A nanobody against a PadR family transcriptional regulator

A surface that mixes charged and nonpolar side chains poses a double problem: a partner must cover the nonpolar groups without burying the charges uncompensated. The site considered here, on a PadR family transcriptional regulator, is such a surface, built from helices and loops. All structures and binding effects described are computed predictions, not measurements.

The target sequence is MNRMRHGQGQCKRRLGGSLELMESCILLTLKKQPGHGYELAKSLDTYGIGKRGLGPLYTILNKMEERGLIKSQWDTNSKNGPARRIYEITEDGLAYLELLVGILQETLKTVSSVIDGFNSNGENGS

The starting nanobody is QVQLQESGGGLVQAGGSLRLSCAASGSDVSDGLMGWYRQAPGKQREFVAISYGGLTAYAGSVKGRFTISRDNAKNTVYLQMNSLEPEDTAVYYCNVLLDGKEYWGQGTQVTVSA

The two are predicted to dock like this:
Amino acid sequence: MNRMRHGQGQCKRRLGGSLELMESCILLTLKKQPGHGYELAKSLDTYGIGKRGLGPLYTILNKMEERGLIKSQWDTNSKNGPARRIYEITEDGLAYLELLVGILQETLKTVSSVIDGFNSNGENGS
Amino acid sequence: QVQLQESGGGLVQAGGSLRLSCAASGSDVSDGLMGWYRQAPGKQREFVAISYGGLTAYAGSVKGRFTISRDNAKNTVYLQMNSLEPEDTAVYYCNVLLDGKEYWGQGTQVTVSA
């Protein structure tokens, strides 16, 4: 927690391209409903996270599953098509997501302050 | 380039306490997302606790019993484990996410006897 000290001019944390942002979007998507990896990739595009091949996404998903934040199983309704893994968020994943959202909120405050500072220079423009 | 070294594991009776330490070297990790994970034999690794700045989060199974803390001057993160139960038996791993890169320690064994 850096509310008191870091709002005063320290720019220590970056979210652009960060693993934290990617993990947040994955967990948010799975919080809404379980899904296949390719559906997750489409949802990440909706968040504006830019294109990434499915390989890097599956690498992240595997690491998140190794940490117990998500779990997966084979889709048992695959009689008419190739088997697919369905991912879902765990209770621990929900706890982890809560902290990630806190990080995003602190970043948003910092970004907003910079933008407001630029735009509100008019306090002295009288 | 960050190296993590855990210590403080061992054998303890149920109801007992242990404090794990994870010393980081190679870079200052105070701006990192730091955490503890554990893996019991034959099981998947699971989240235990994470810390970022002043924010913390815990797995439900350890909430109220475990406390993550950091000493940025020593580049070290700690896990205080109280009211230990046999199901807490696992290898405990330190983890740091820093500048988009993930670092893991080699783990320290915690064994809780009934």
């Amino acid at each position: 927690m850096n509310r008191m000290r870091h709002g005063q001019g320290q720019c220590k944390r970056r979210l652009g391209g960060s693993l934290e942002l990617m993990e947040s979007c994955i967990l948010l998507t799975l919080k809404k409903q379980p899904g296949h990896g390719y559906e997750l990739a489409k949802s990440l595009d909706t968040y504006g996270i830019g294109k990434r091949g499915l390989g890097p996404l599956y690498t992240i998903l595997n690491k998140m599953e190794e940490r117990g934040l998500i779990k997966s199983q084979w889709d048992t309704n695959s009689k008419n098509g190739p088997a697919r893994r369905i991912y879902e968020i765990t209770e621990d994943g929900l706890a982890y997501l809560e902290l990630l959202v806190g990080i995003l909120q602190e970043t948003l405050k910092t970004v907003s302050s910079v933008i407001d500072g630029f735009n509100s220079n008019g306090e002295n423009g009288s | 380039q960050v190296q993590l070294q855990e210590s403080g594991g061992g054998l303890v009776q149920a109801g007992g306490s242990l404090r794990l330490s994870c010393a980081a070297s190679g870079s200052d990790v105070s701006d990192g997302l730091m955490g503890w994970y554990r893996q019991a034999p034959g099981k998947q690794r699971e989240f235990v606790a994470i810390s970022y700045g002043g924010l913390t989060a815990y797995a439900g199974s350890v909430k109220g019993r475990f406390t993550i803390s950091r000493d940025n001057a020593k580049n070290t993160v700690y896990l205080q484990m109280n009211s230990l139960e046999p199901e807490d038996t696992a290898v405990y791993y330190c983890n740091v996410l820093l500048d988009g890169k993930e670092y893991w320690g080699q783990g320290t064994q915690v064994t809780v006897s009934a």

Every mutation is made in the nanobody, and each variant is compared with its parent, the best design up to that point. Residues are numbered sequentially along each chain, not by an antibody scheme.

Y to W at position 52, in CDR2, is a predicted gain for binding. The starting design cannot be placed reliably on the target, whereas in the variant W52 rests against target I103 and E106. The larger ring may give the loop a better seat on this helix. The variant becomes the parent.

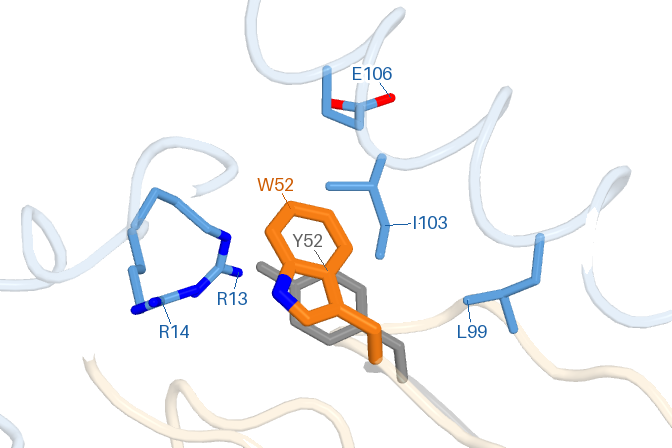
Y to W at position 52 near target R14, I103 and E106, with the old side chain gray, the new one orange and target residues blue. Throughout, dashed lines are the polar contacts of just the one model drawn; the discussion ignores those that don't recur across predictions.

According to the structural model, G to S at position 100, in CDR3, leaves binding essentially unaffected. Glycine grazes target R14, while serine hydrogen bonds to target S18. Such a bond may merely replace one to water, and the mutation is not kept.

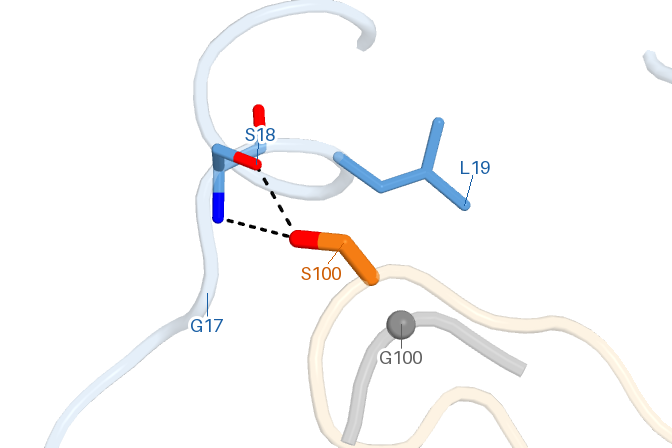
G to S at position 100, with target G17, S18 and L19.

The predicted outcome for L to I at position 55, in CDR2, is a large loss. Leucine lies against target L99 and G102, but with isoleucine no reliable binding mode emerges. Branching nearer the backbone probably fits this helix face poorly. Leucine stays.

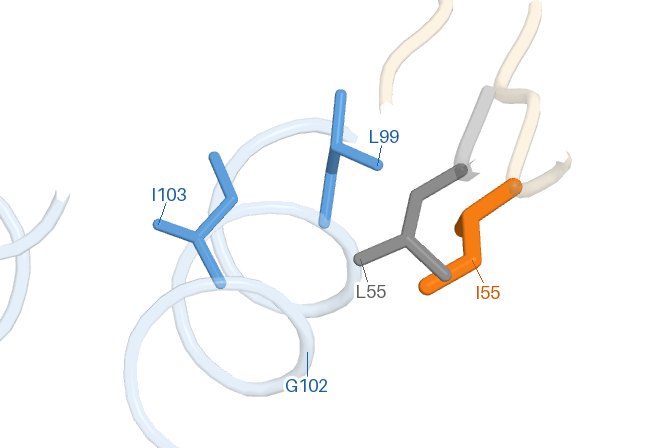
L to I at position 55, with target L99, G102 and I103.

Under D to G at position 31, in CDR1, modelled binding is about the same. Aspartate touches target R14 and glycine has no lasting partner, so the contact seems to be worth little here. The parent is retained.

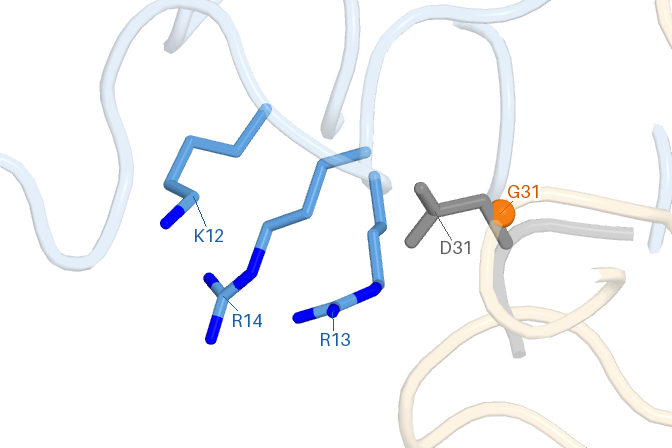
D to G at position 31, with target K12, R13 and R14.

D to S at position 99, in CDR3, is predicted to be binding-neutral. A salt bridge to target R14 disappears, and serine finds no steady replacement. The ion pair may barely repay its desolvation cost. The parent stands.

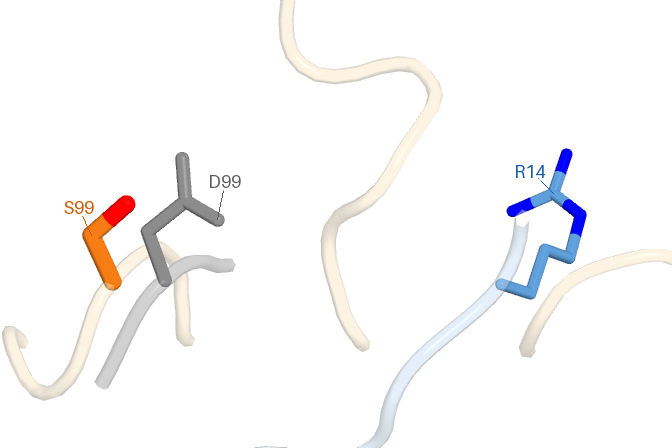
D to S at position 99, with target R14.

In the model, A to I at position 57, in CDR2, sharply decreases binding. Alanine sits against target L99, whereas the variant cannot be placed with confidence. There is probably too little room for the branched side chain, and alanine stays.

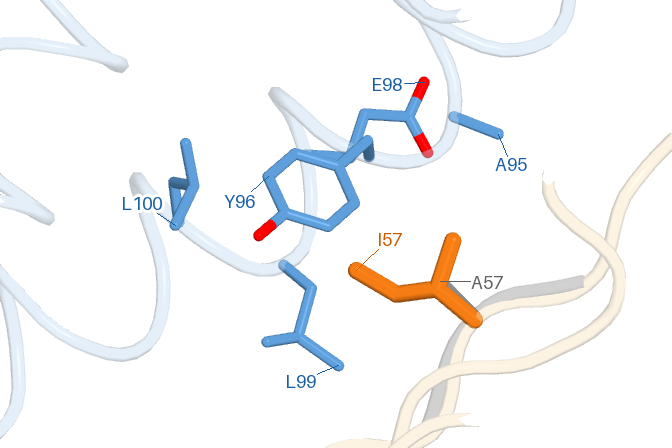
A to I at position 57, laid onto the parent's pose near target A95, Y96 and L99.

The computed outcome for A to K at position 59 with G to D at position 100 is a large gain. In CDR2, K59 turns a glancing contact with target D92 into a salt bridge. In CDR3, D100 hydrogen bonds to target S18 and the backbone of L19, despite the like charge of target E20 nearby. Nanobody F47 loses contact with target L69. The new polar pairings plausibly outweigh these costs, though neither mutation can be credited alone. Both are carried forward.

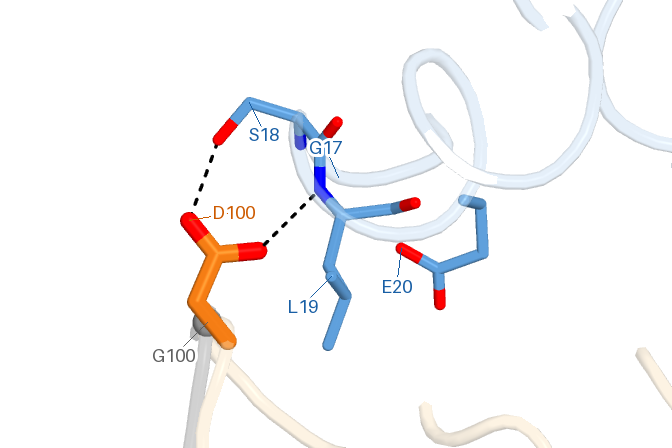
G to D at position 100, with target S18, L19 and E20.

With D to G at position 31 and W to Y at position 52, predicted binding is far worse. In this parent D31 forms a salt bridge with target R14, while glycine only brushes target L15. Tryptophan spans target R14, I103 and E106, whereas tyrosine meets L15 and I103, and framework contacts also shift. Both positions thus let go of R14, which may explain the loss. Neither mutation is kept.

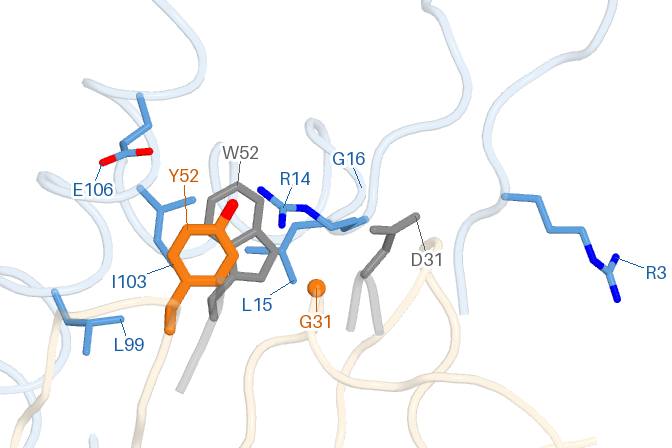
W to Y at position 52 and D to G at position 31, with target R14, L15, I103 and E106.

L to R at position 97, in CDR3, is a predicted gain. Leucine contacts target L19 and E20. Arginine keeps the L19 contact and forms salt bridges with target E20 and E23, which apparently compensate for its closeness to target R67. Nanobody F47 regains target L69, while nanobody W104 leaves R67. This variant becomes the parent.

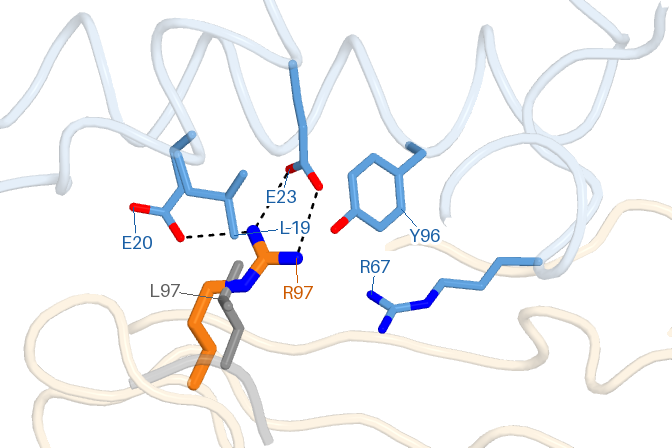
L to R at position 97, with target L19, E20, E23 and R67.

According to the model, D to S at position 100 with E to Y at position 102 greatly decreases binding. Serine gives up the hydrogen bonds to target S18 and only skims target L19. Tyrosine, also in CDR3, trades a salt bridge with target R67 for packing on L19 and R67 and hydrogen bonds to E23 and R67. Nanobody F47 also loses target L69 and Y96. The new contacts seem a poor exchange for two carboxylates, and the parent stands.

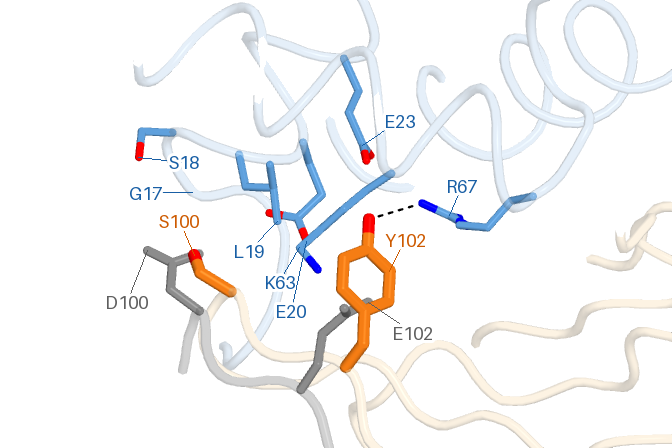
D to S at position 100 and E to Y at position 102, with target S18, L19, E23 and R67.

The predicted outcome for I to E at position 50, G to F at position 53 and G to E at position 54, all in CDR2, is a gain. E50 lies against target Y96 and L99, as isoleucine does. Where the glycines offer almost no contact, F53 leans on target R13 and R14, and E54 forms a salt bridge with R14, although it approaches target E106. Nanobody D31 and L33 also gain contacts. A fuller grip on the basic loop is a likely cause, but the individual shares are unknown. All three are carried forward.

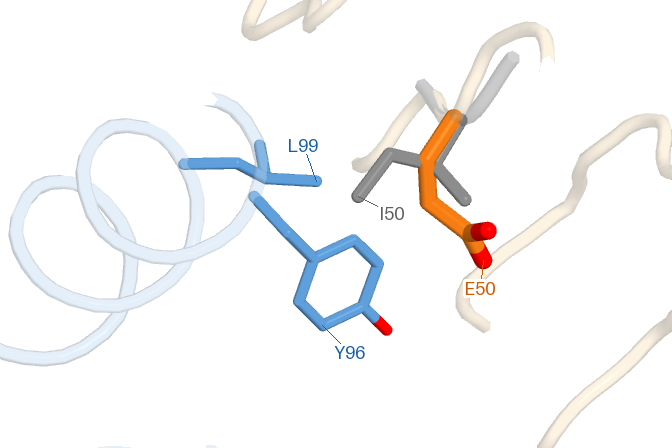
I to E at position 50, with target Y96 and L99.

Under A to T at position 57, modelled binding is far worse. Threonine keeps the contact with target L99 and adds a hydrogen bond to the backbone of target A95, but nanobody D31 and L33 change partners. As with isoleucine, a branched side chain here may push the nanobody out of position. Alanine stays.

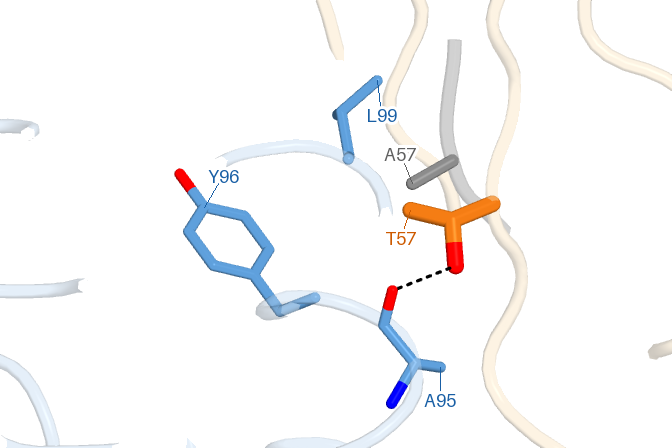
A to T at position 57, with target A95, Y96 and L99.

The combination of E to I at position 50, W to Y at position 52 and R to I at position 97 is a large predicted loss. Position 50 keeps its partners, but Y52 retains only target I103, releasing R14, L15 and E106. I97 touches target L19 without the salt bridges to E20 and E23. Both deficits probably contribute, and the variant is set aside.

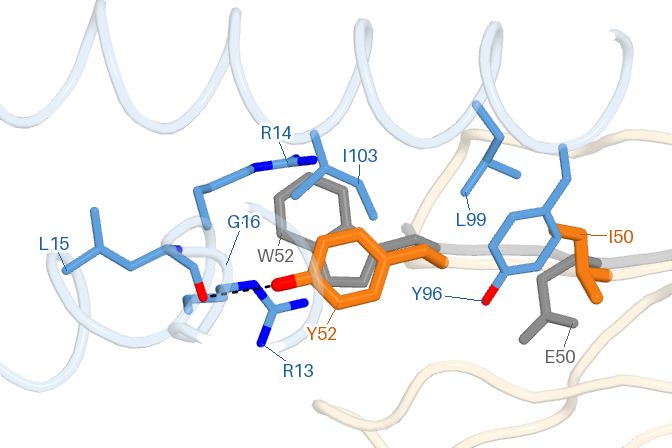
W to Y at position 52 and E to I at position 50, with target R14, L15, Y96, L99 and I103.

In the structural model, L to G at position 33, in CDR1, leaves binding about the same. Leucine's contacts with target E20 and I103 vanish, but nanobody W52 moves from target R14, L15 and E106 to E20, and nanobody D31 pairs with target R13. This rearrangement may compensate. The parent is retained.

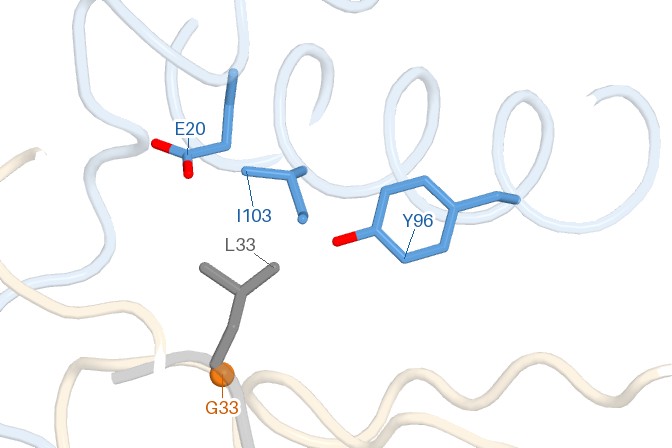
L to G at position 33, with target E20, Y96 and I103.

Relative to the parent, the computed outcome for E to I at position 50 with R to I at position 97 is a loss. Position 50 again keeps target Y96 and L99, so the missing salt bridges to target E20 and E23 are the likelier cause. The loss is smaller than when Y52 accompanies the same mutations, which supports a separate contribution from tryptophan. The parent stands.

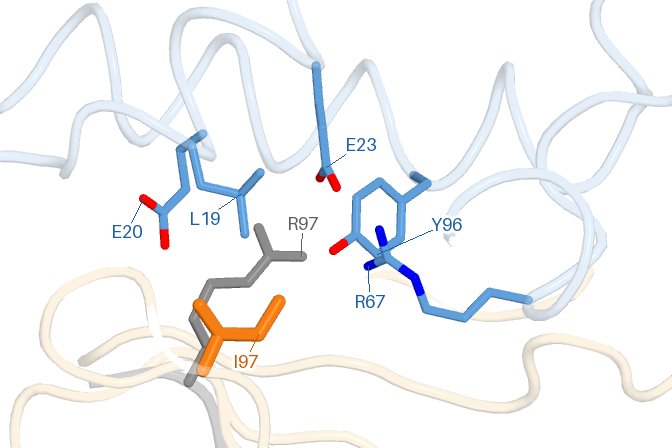
R to I at position 97, with target L19, E20 and E23.

With D to W at position 31 and L to I at position 33, predicted binding is worse. W31 still touches target R13 but lacks aspartate's hydrogen bond to its backbone, while I33 keeps leucine's partners. Nanobody E50 and L55 both lose target L99, suggesting that the disturbance spreads to CDR2. Neither mutation is kept.

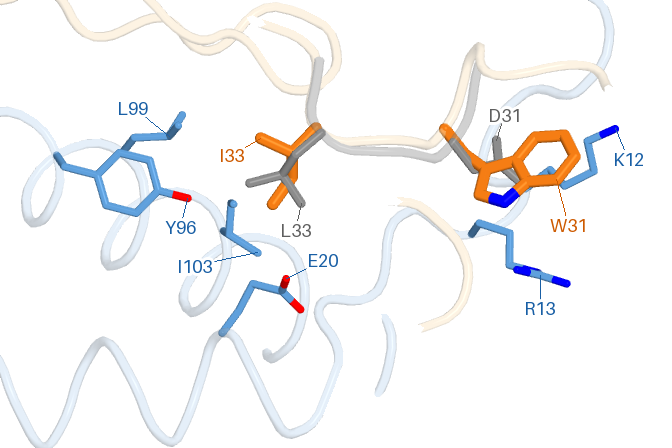
L to I at position 33 and D to W at position 31, with target R13, E20 and I103.

Y to K at position 58, in CDR2, is a predicted loss. Either residue scarcely reaches target A95, and although nanobody D31 loses its hydrogen bond to target R13, the local contacts do not explain the result. Tyrosine stays.

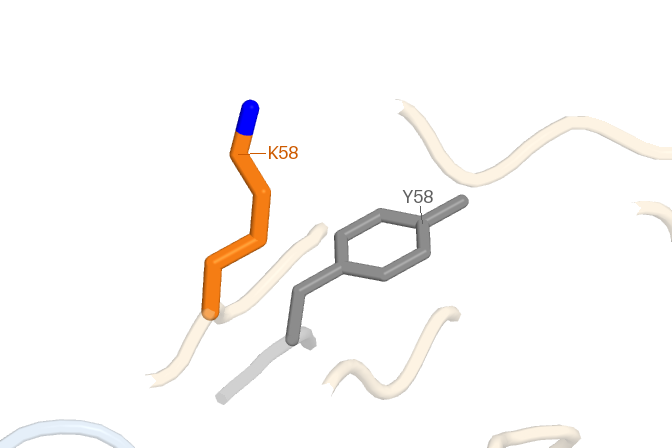
Y to K at position 58, with no target residue close enough to be drawn.

According to the model, L to F at position 33 strongly decreases binding. Phenylalanine meets target E20 and I103 as leucine does, but nanobody D31 loses its packing against target R13, and nanobody D100 its hydrogen bond to target S18. Since glycine is tolerated here, excess bulk is the probable cause. Leucine stays.

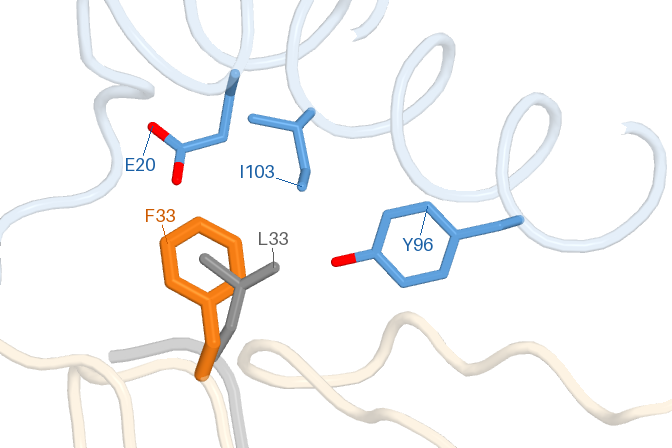
L to F at position 33, with target E20, Y96 and I103.

The best design overall carries E50, W52, F53, E54, K59, R97 and D100. It has a confidently modelled interface and is predicted to bind far better than the starting nanobody.

Its sequence is QVQLQESGGGLVQAGGSLRLSCAASGSDVSDGLMGWYRQAPGKQREFVAESWFELTAYKGSVKGRFTISRDNAKNTVYLQMNSLEPEDTAVYYCNVRLDDKEYWGQGTQVTVSA

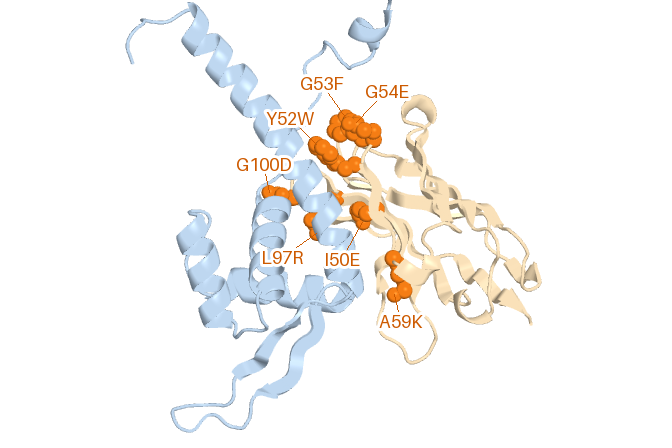
The whole final complex, with the target pale blue, the nanobody pale orange and side chains that differ from the start as orange spheres.

The predictions favor a binder that fits closely against the target helix bearing L99 and I103, with tryptophan at position 52, leucine at 55 and a small alanine at 57. Around this core they favor complementary charge, most clearly arginine at 97 facing target E20 and E23. Other preferences rest on combined mutations: lysine at 59 for target D92, aspartate at 100 for target S18, and aromatic and acidic side chains at 53 and 54 for the target's basic loop. The changes to avoid are branching next to the backbone at 55 or 57, a bulky ring at 33, a smaller ring at 52 and lysine at 58. An added hydrogen bond does not by itself improve predicted binding, particularly when the side chain that makes it disturbs contacts elsewhere.